# Mutating a nanobody against a TrmB-type regulator

The target was a transcription regulator TrmB N-terminal domain-containing protein from Natrialbaceae, possibly one domain of it: MLSETQQRSPTEIDPLPPELESSQGKLVYLFLESTGGATVTDLHRSLGMQKMAILSVLEALSAQGLVERTGTEYAPVAAN

The starting nanobody (VHH): DVQLVESGGGVVQPGGSLRLSCVASGYTTNRVVFGWYRQAPGKEREKVAHISPEGKTGYADSAKGRFTISRDESKNTVYLQMNSLRPEDTAAYYCRALDLSGIKLYWGQGTLVTVSS

Predicted starting complex, target first:
């Protein structure tokens, strides 16, 4: 077993960029990271957020350099 | 609370195949993105594959064409079929569950895959 930790953390959020503090921002970012990218329609359906709120969050995440858009799809920017 | 238990790891020759399983218990599964991640010694953990609640799948470039993620809806079990294994696939493989309802992230303990010639 190549385990360096065997922790149980039922409510642990993955490390996020320090500028990402809103709950909606965290949710959208984690979903995009988990799925490799999504459209606004995908986010609306999967997260239950209004499309206007999704667009606002995506604009903020894009301004912070955390996500990028290709066509209709948004995906996390590779930071390294 | 959700628990994830991986199995199916082992030692295989290059070109071989393994099937990893991840059994989720704790009964909050309709709004979960499941993923397989791996971490080789001295490297950062990386995403390998994911499957959305709607059944959409995606893969890292390193896995595309060789690995297949799938889900048995009736058993809350997620699989990773790994074919054409290479030495660089050697890593600890972890199942991850992102519960969209509460922004909760769960990790399994991992299962070791070693590909050696």
């Amino acid at each position: 077993m190549l385990s360096e930790t065997q922790q149980r953390s039922p409510t642990e959020i993955d490390p996020l960029p320090p500028e990402l503090e809103s709950s909606q921002g965290k949710l959208v970012y984690l979903f995009l990271e988990s799925t490799g990218g999504a459209t606004v329609t995908d986010l609306h359906r999967s997260l239950g957020m209004q499309k206007m709120a999704i667009l606002s969050v995506l604009e903020a995440l894009s301004a912070q350099g955390l996500v990028e858009r290709t066509g209709t799809e948004y995906a996390p920017v590779a930071a390294n | 609370d959700v628990q994830l238990v991986e199995s199916g790891g082992g030692v295989v020759q290059p070109g071989g195949s393994l099937r990893l399983s991840c059994v989720a218990s704790g009964y909050t599964t309709n709004r979960v993105v499941f993923g397989w991640y791996r971490q080789a010694p001295g490297k950062e953990r990386e995403k390998v594959a994911h499957i959305s609640p709607e059944g959409k799948t995606g893969y890292a470039d390193s896995a595309k064409g060789r690995f297949t993620i799938s889900r048995d809806e009736s058993k809350n079990t997620v699989y990773l079929q790994m074919n054409s294994l290479r030495p660089e696939d050697t890593a600890a493989y972890y199942c991850r569950a992102l519960d969209l309802s509460g922004i909760k992230l769960y990790w399994g303990q991992g299962t070791l895959v070693t590909v050696s010639s």

The target site was mostly helical, with a stretch from Ser23 to Thr35 and another from Asp42 to Leu47, plus loop residues Pro10, Glu12, Pro15 and Gly36. All structures and outcomes here were predicted, and none was measured.

Each step mutated the parent, meaning the best design so far. Numbering is sequential along each chain, rather than by an antibody scheme, and mutations are always in the nanobody.

## 1. Position 105

Phenylalanine went in place of Leu105 in CDR3. The starting design could not be placed reliably on the target, so the leucine had no known partners. The mutation was predicted to be tolerated, without gain. The larger ring left the placement unresolved, and the parent stayed.

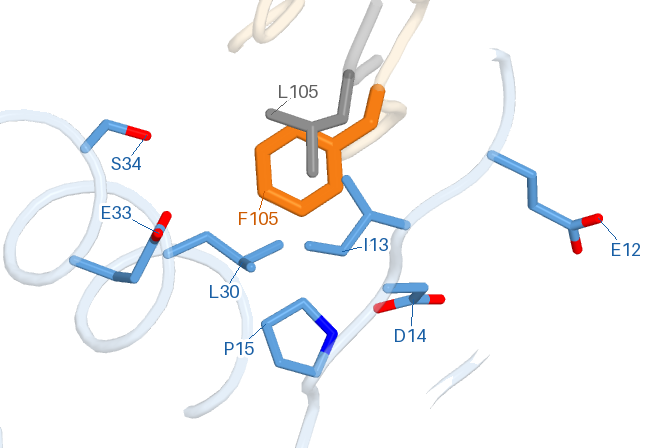
Phenylalanine (orange) in place of Leu105 (gray), with target residues in blue, including Pro15, Leu30 and Glu33. Each close-up shows one of several predicted models, with close polar atoms joined by dashes; the text follows the consensus of the predictions, so the two can differ.

## 2. Position 100

Phenylalanine was tried in place of Leu100, another CDR3 residue without defined contacts. This variant came out behind in the prediction and was dropped. Its position also remained uncertain, so no contact explained the loss.

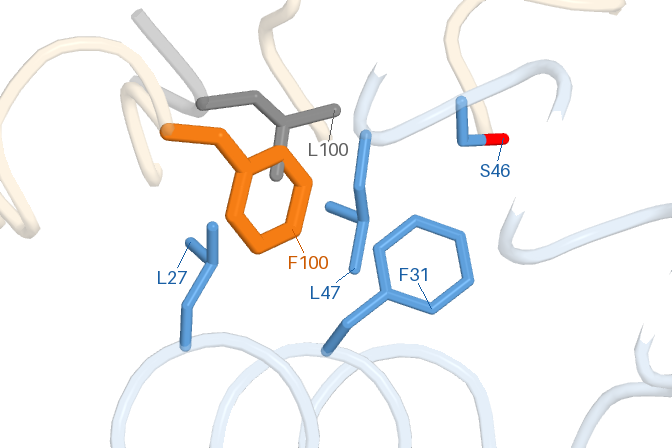
Phenylalanine in place of Leu100, with target Leu27, Phe31, Ser46 and Leu47.

## 3. Position 96

Lysine in place of Arg96 preserved a positive charge in CDR3, where the arginine's partners were unknown. The prediction came out about level. No dependable binding arrangement emerged, and arginine stayed.

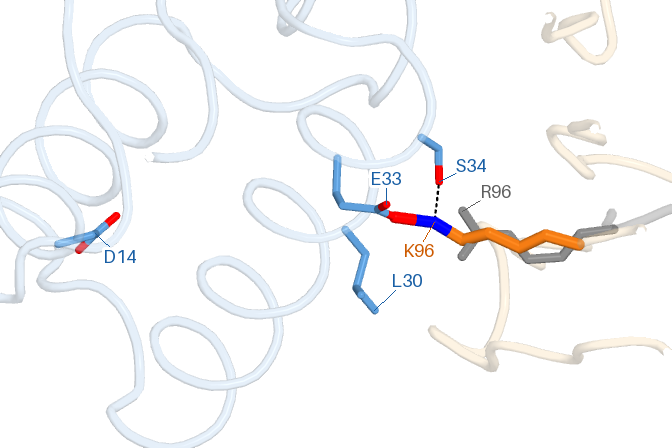
Lysine in place of Arg96, with target Leu30, Glu33 and Ser34.

## 4. Position 33

Glutamine in place of Val33 put a longer, polar side chain at a CDR1 position with no established contacts. It was predicted to weaken binding and was discarded. With neither complex well defined, the cause was unclear.

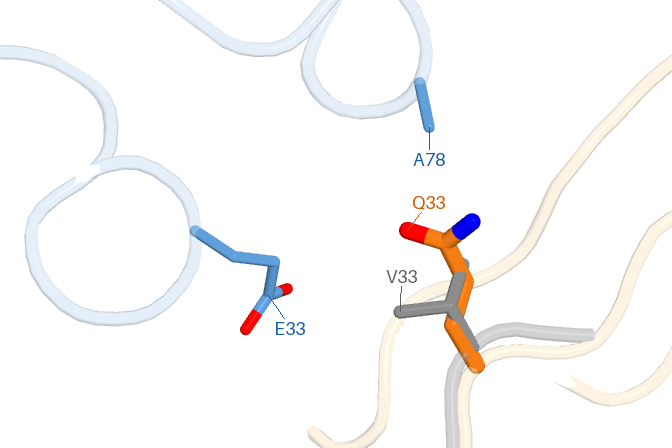
Glutamine in place of Val33, with the old binder overlaid on the new pose and target Glu33 and Ala78 drawn.

## 5. Position 103

Leucine went in place of Ile103 in CDR3, whose partners were likewise unknown. Predicted binding hardly changed. These isomers differ only in branching, and the swap did not settle the complex. Isoleucine remained.

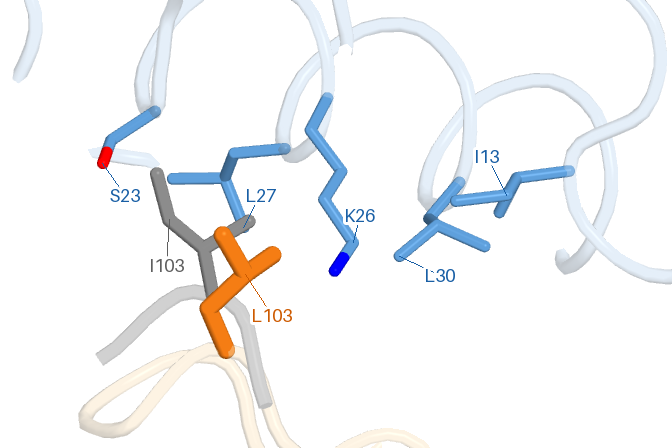
Leucine in place of Ile103, with target Ser23, Lys26, Leu27 and Leu30.

## 6. Position 96

Leucine in place of Arg96 removed the charge from a residue still lacking assigned contacts. The variant was expected to be a weaker binder and was set aside. Its placement was unreliable too, but the contrast with lysine suggested that positive charge mattered here.

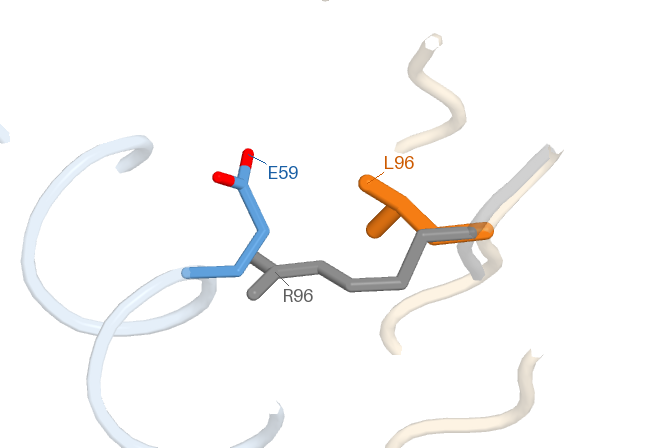
Leucine in place of Arg96, with the old binder overlaid on the new pose and target Glu59 drawn.

## 7. Position 56

Isoleucine was put in place of Lys56, a CDR2 residue with no identifiable partner. The variant came out far ahead in the prediction and became the parent. The nanobody now had a credible position on the target, yet Ile56 made no consistent contact. The benefit may have been indirect, perhaps through the loop's shape.

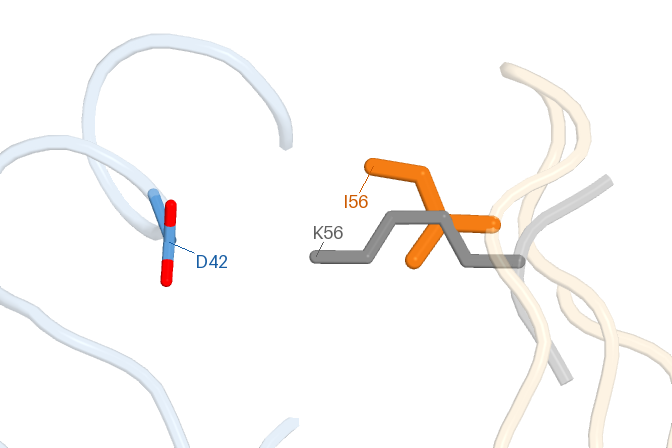
Isoleucine in place of Lys56, with target Asp42.

## 8. Position 53

Asparagine went in place of Pro53 in CDR2, which had no lasting contact with the target. This was predicted to strengthen binding greatly, and it was carried forward.

Asn53 hydrogen-bonded to the backbone of target Ser46. The nanobody shifted, and its framework Lys47 lost a hydrogen bond to the backbone of target Thr35. Asparagine's amide can donate hydrogen bonds, which proline cannot, and the new bond plausibly anchored the loop.

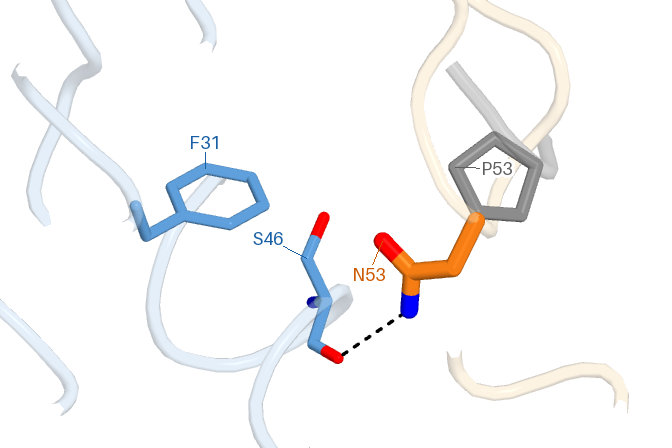
Asparagine in place of Pro53, with target Phe31 and Ser46.

## 9. Position 54

Isoleucine was tried in place of Glu54, a CDR2 residue resting against target Arg45 and Ser46. The mutation was predicted to be tolerated. Ile54 touched only Arg45, and the nanobody moved. A negative charge seemed dispensable here, but without a gain the parent stayed.

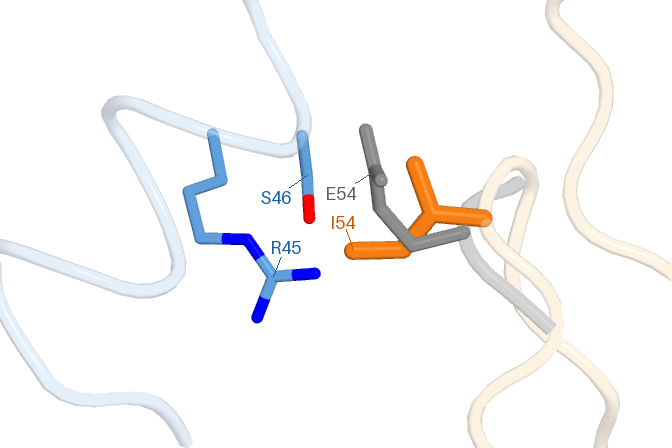
Isoleucine in place of Glu54, with target Arg45 and Ser46.

## 10. Position 100

Lysine went in place of Leu100, which now lay against target Leu27 and Leu47. The change was predicted to be severely damaging and was rejected. The complex lost its defined arrangement. In this parent, the charged tip may have found no suitable partner beside the two leucines.

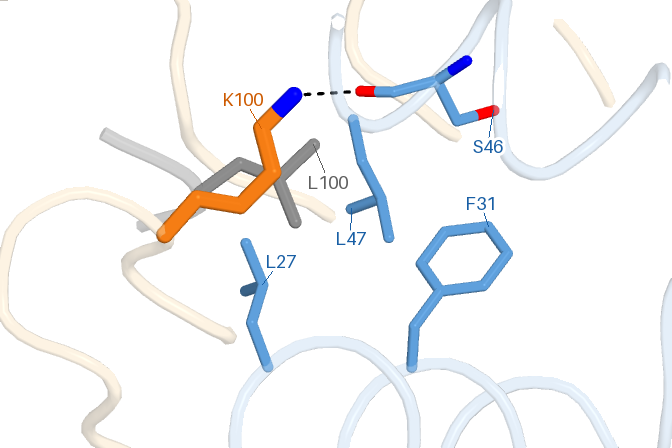
Lysine in place of Leu100, with target Leu27, Phe31, Ser46 and Leu47.

## 11. Position 53

Lysine in place of Asn53 replaced the residue hydrogen-bonded to the backbone of target Ser46. The variant was expected to be a much weaker binder, so asparagine stayed. The nanobody could no longer be positioned with confidence. Lysine also donates hydrogen bonds, but was probably too long to make this one.

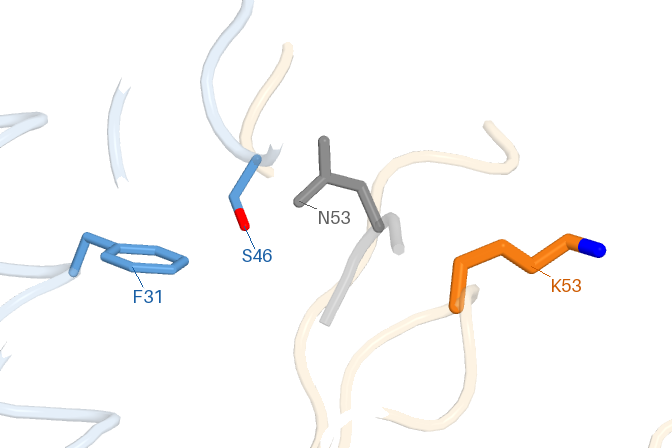
Lysine in place of Asn53, with target Phe31 and Ser46.

## 12. Position 53

Tyrosine was next in place of Asn53, the partner of the target's Ser46 backbone. It came out far behind in the prediction and was not kept. Again no reliable complex formed. Together with proline and lysine, this suggested a need for a compact hydrogen-bond donor.

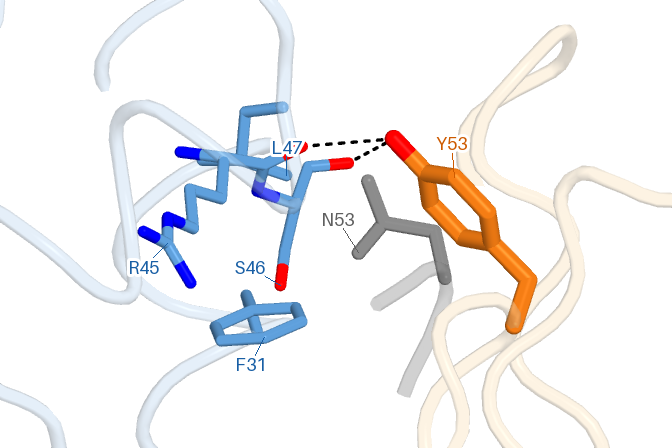
Tyrosine in place of Asn53, with target Phe31, Arg45, Ser46 and Leu47.

## 13. Position 103

Glycine in place of Ile103 removed a side chain nestled against target Ser23, Lys26 and Leu27. This was predicted to weaken binding, and the parent stood.

Gly103 only grazed target Leu27 and Leu30. The nanobody shifted, gaining hydrogen bonds from its Tyr37 to target Glu33, from its Lys47 to that residue's backbone, and from its His50 to the backbone of target Ser34. However, Asn53 lost its bond to target Ser46, and Leu100 left target Leu27. The isoleucine's bulk had probably helped seat CDR3.

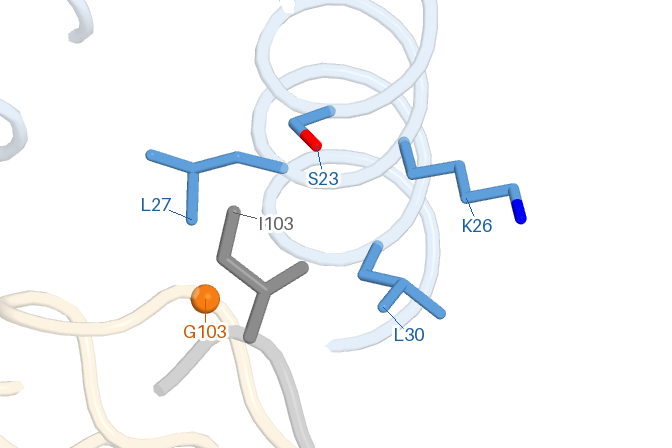
Glycine in place of Ile103, with target Ser23, Lys26, Leu27 and Leu30.

## 14. Positions 31, 52 and 100

Three mutations came together: isoleucine in place of Arg31 in CDR1, threonine in place of Ser52 in CDR2, and lysine in place of Leu100. Arg31 had brushed target Ser46 and Leu47, Ser52 had no consistent partner, and Leu100 had leaned on target Leu27 and Leu47. The combination was predicted to be advantageous and became the parent.

Ile31 made no persistent contact, while Thr52 met target Phe31. Lys100 lay along target Leu27 and hydrogen-bonded to the backbone of target Leu47. As the nanobody shifted, its Val32 reached target Phe31 and Leu47, and its Val33 reached target Ser34.

No single mutation could be credited. Since Lys100 alone had been predicted to do severe damage, its companions may have let it satisfy its charged tip, perhaps by removing the positive Arg31 nearby.

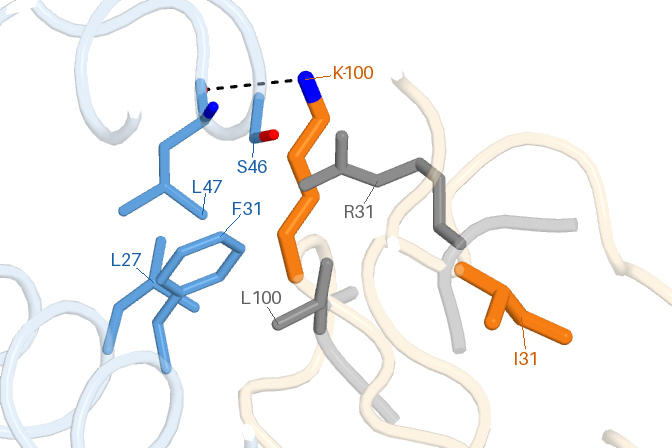
Lysine in place of Leu100 and isoleucine in place of Arg31, with target Leu27, Phe31, Ser46 and Leu47.

## 15. Position 56

Lysine was restored in place of Ile56, which lightly touched target Asp42. The two came out about even in the prediction, and isoleucine stayed.

Lys56 formed a salt bridge with target Asp42, and the nanobody's Trp107 gained contact with target Glu12. Salt bridges often add little because both charges must shed water. Isoleucine's earlier advantage apparently depended on the surrounding sequence.

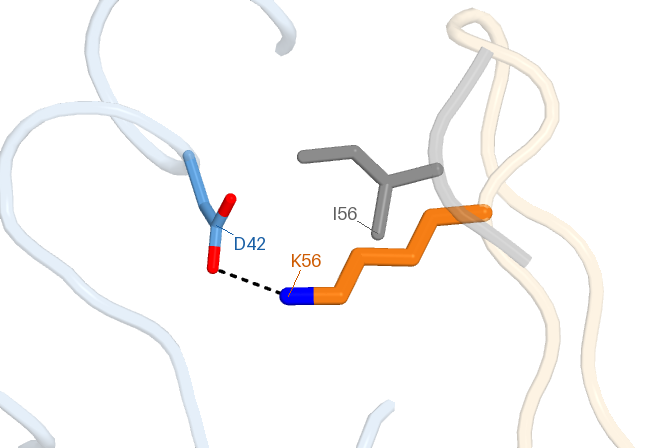
Lysine in place of Ile56, with target Asp42.

## 16. Position 50

Serine went in place of His50, a CDR2 residue sitting against target Thr35. The mutation was predicted to be tolerated, leaving the parent unchanged. Ser50 hydrogen-bonded to the backbone of target Ser34, and a shift pressed Ile56 against target Asp42. These gains may simply have offset the lost ring contact.

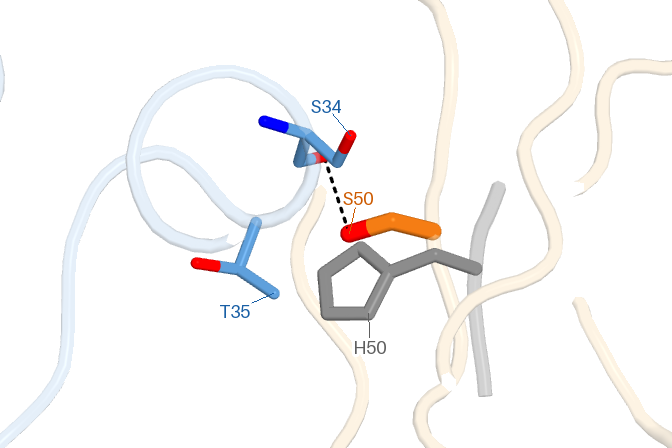
Serine in place of His50, with target Ser34 and Thr35.

## 17. Position 54

Isoleucine in place of Glu54 was revisited in the newer parent, where the glutamate still touched target Arg45 and Ser46. Predicted binding was essentially unchanged, and glutamate stayed. Ile54 contacted only Arg45, while Ile56 settled against target Asp42. Again the charge appeared unnecessary.

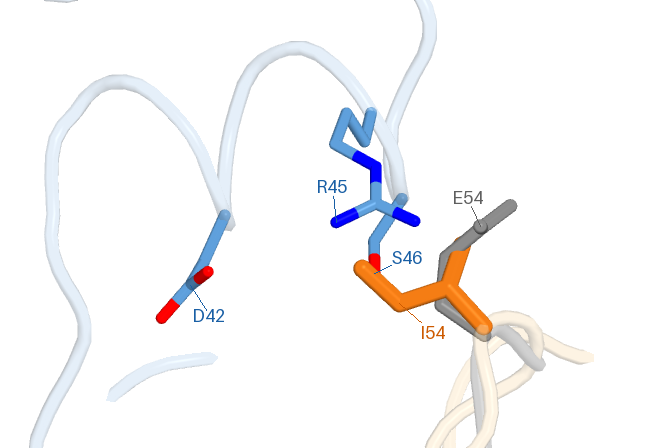
Isoleucine in place of Glu54, with target Asp42, Arg45 and Ser46.

## The resulting design

The best design came from step 14 and carried Ile31, Thr52, Asn53, Ile56 and Lys100: DVQLVESGGGVVQPGGSLRLSCVASGYTTNIVVFGWYRQAPGKEREKVAHITNEGITGYADSAKGRFTISRDESKNTVYLQMNSLRPEDTAAYYCRALDKSGIKLYWGQGTLVTVSS

It was expected to be a far stronger binder than the start, with a confidently modelled interface.

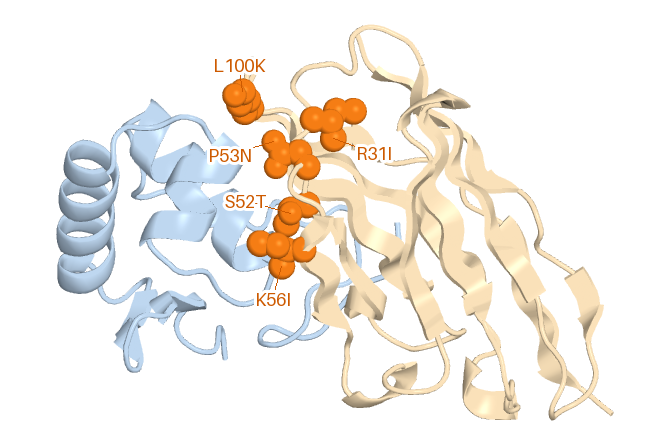
The whole complex, with the target pale blue, the nanobody pale orange and side chains differing from the start as orange spheres.

## What this target wants from a binder

The predictions favored nonpolar cover for the target's Leu27, Leu30, Phe31 and Leu47, supplied by the nanobody's Val32, Val33, Thr52, Leu98, Ile103 and the stem of Lys100. Its Leu105 extended the contact to target Pro15.

They also favored well-placed polar groups. The clearest was a compact amide at nanobody position 53, bonding to target Ser46. Position 96 seemed to need a positive charge, consistent with Arg96 forming a salt bridge to target Glu33 and a hydrogen bond to Ser34. The nanobody's Lys47 bonded to the backbone of target Ser34 and Thr35, and its Lys100 to that of target Leu47. Positions 50, 54 and 56 accepted the alternatives tried once the interface had formed.

The predictions disfavored proline, lysine or tyrosine at 53 and glycine at 103, as well as lysine at 100 without its companion mutations. Glutamine at 33, leucine at 96 and phenylalanine at 100 also fell behind, though they were tried only before the complex was well defined.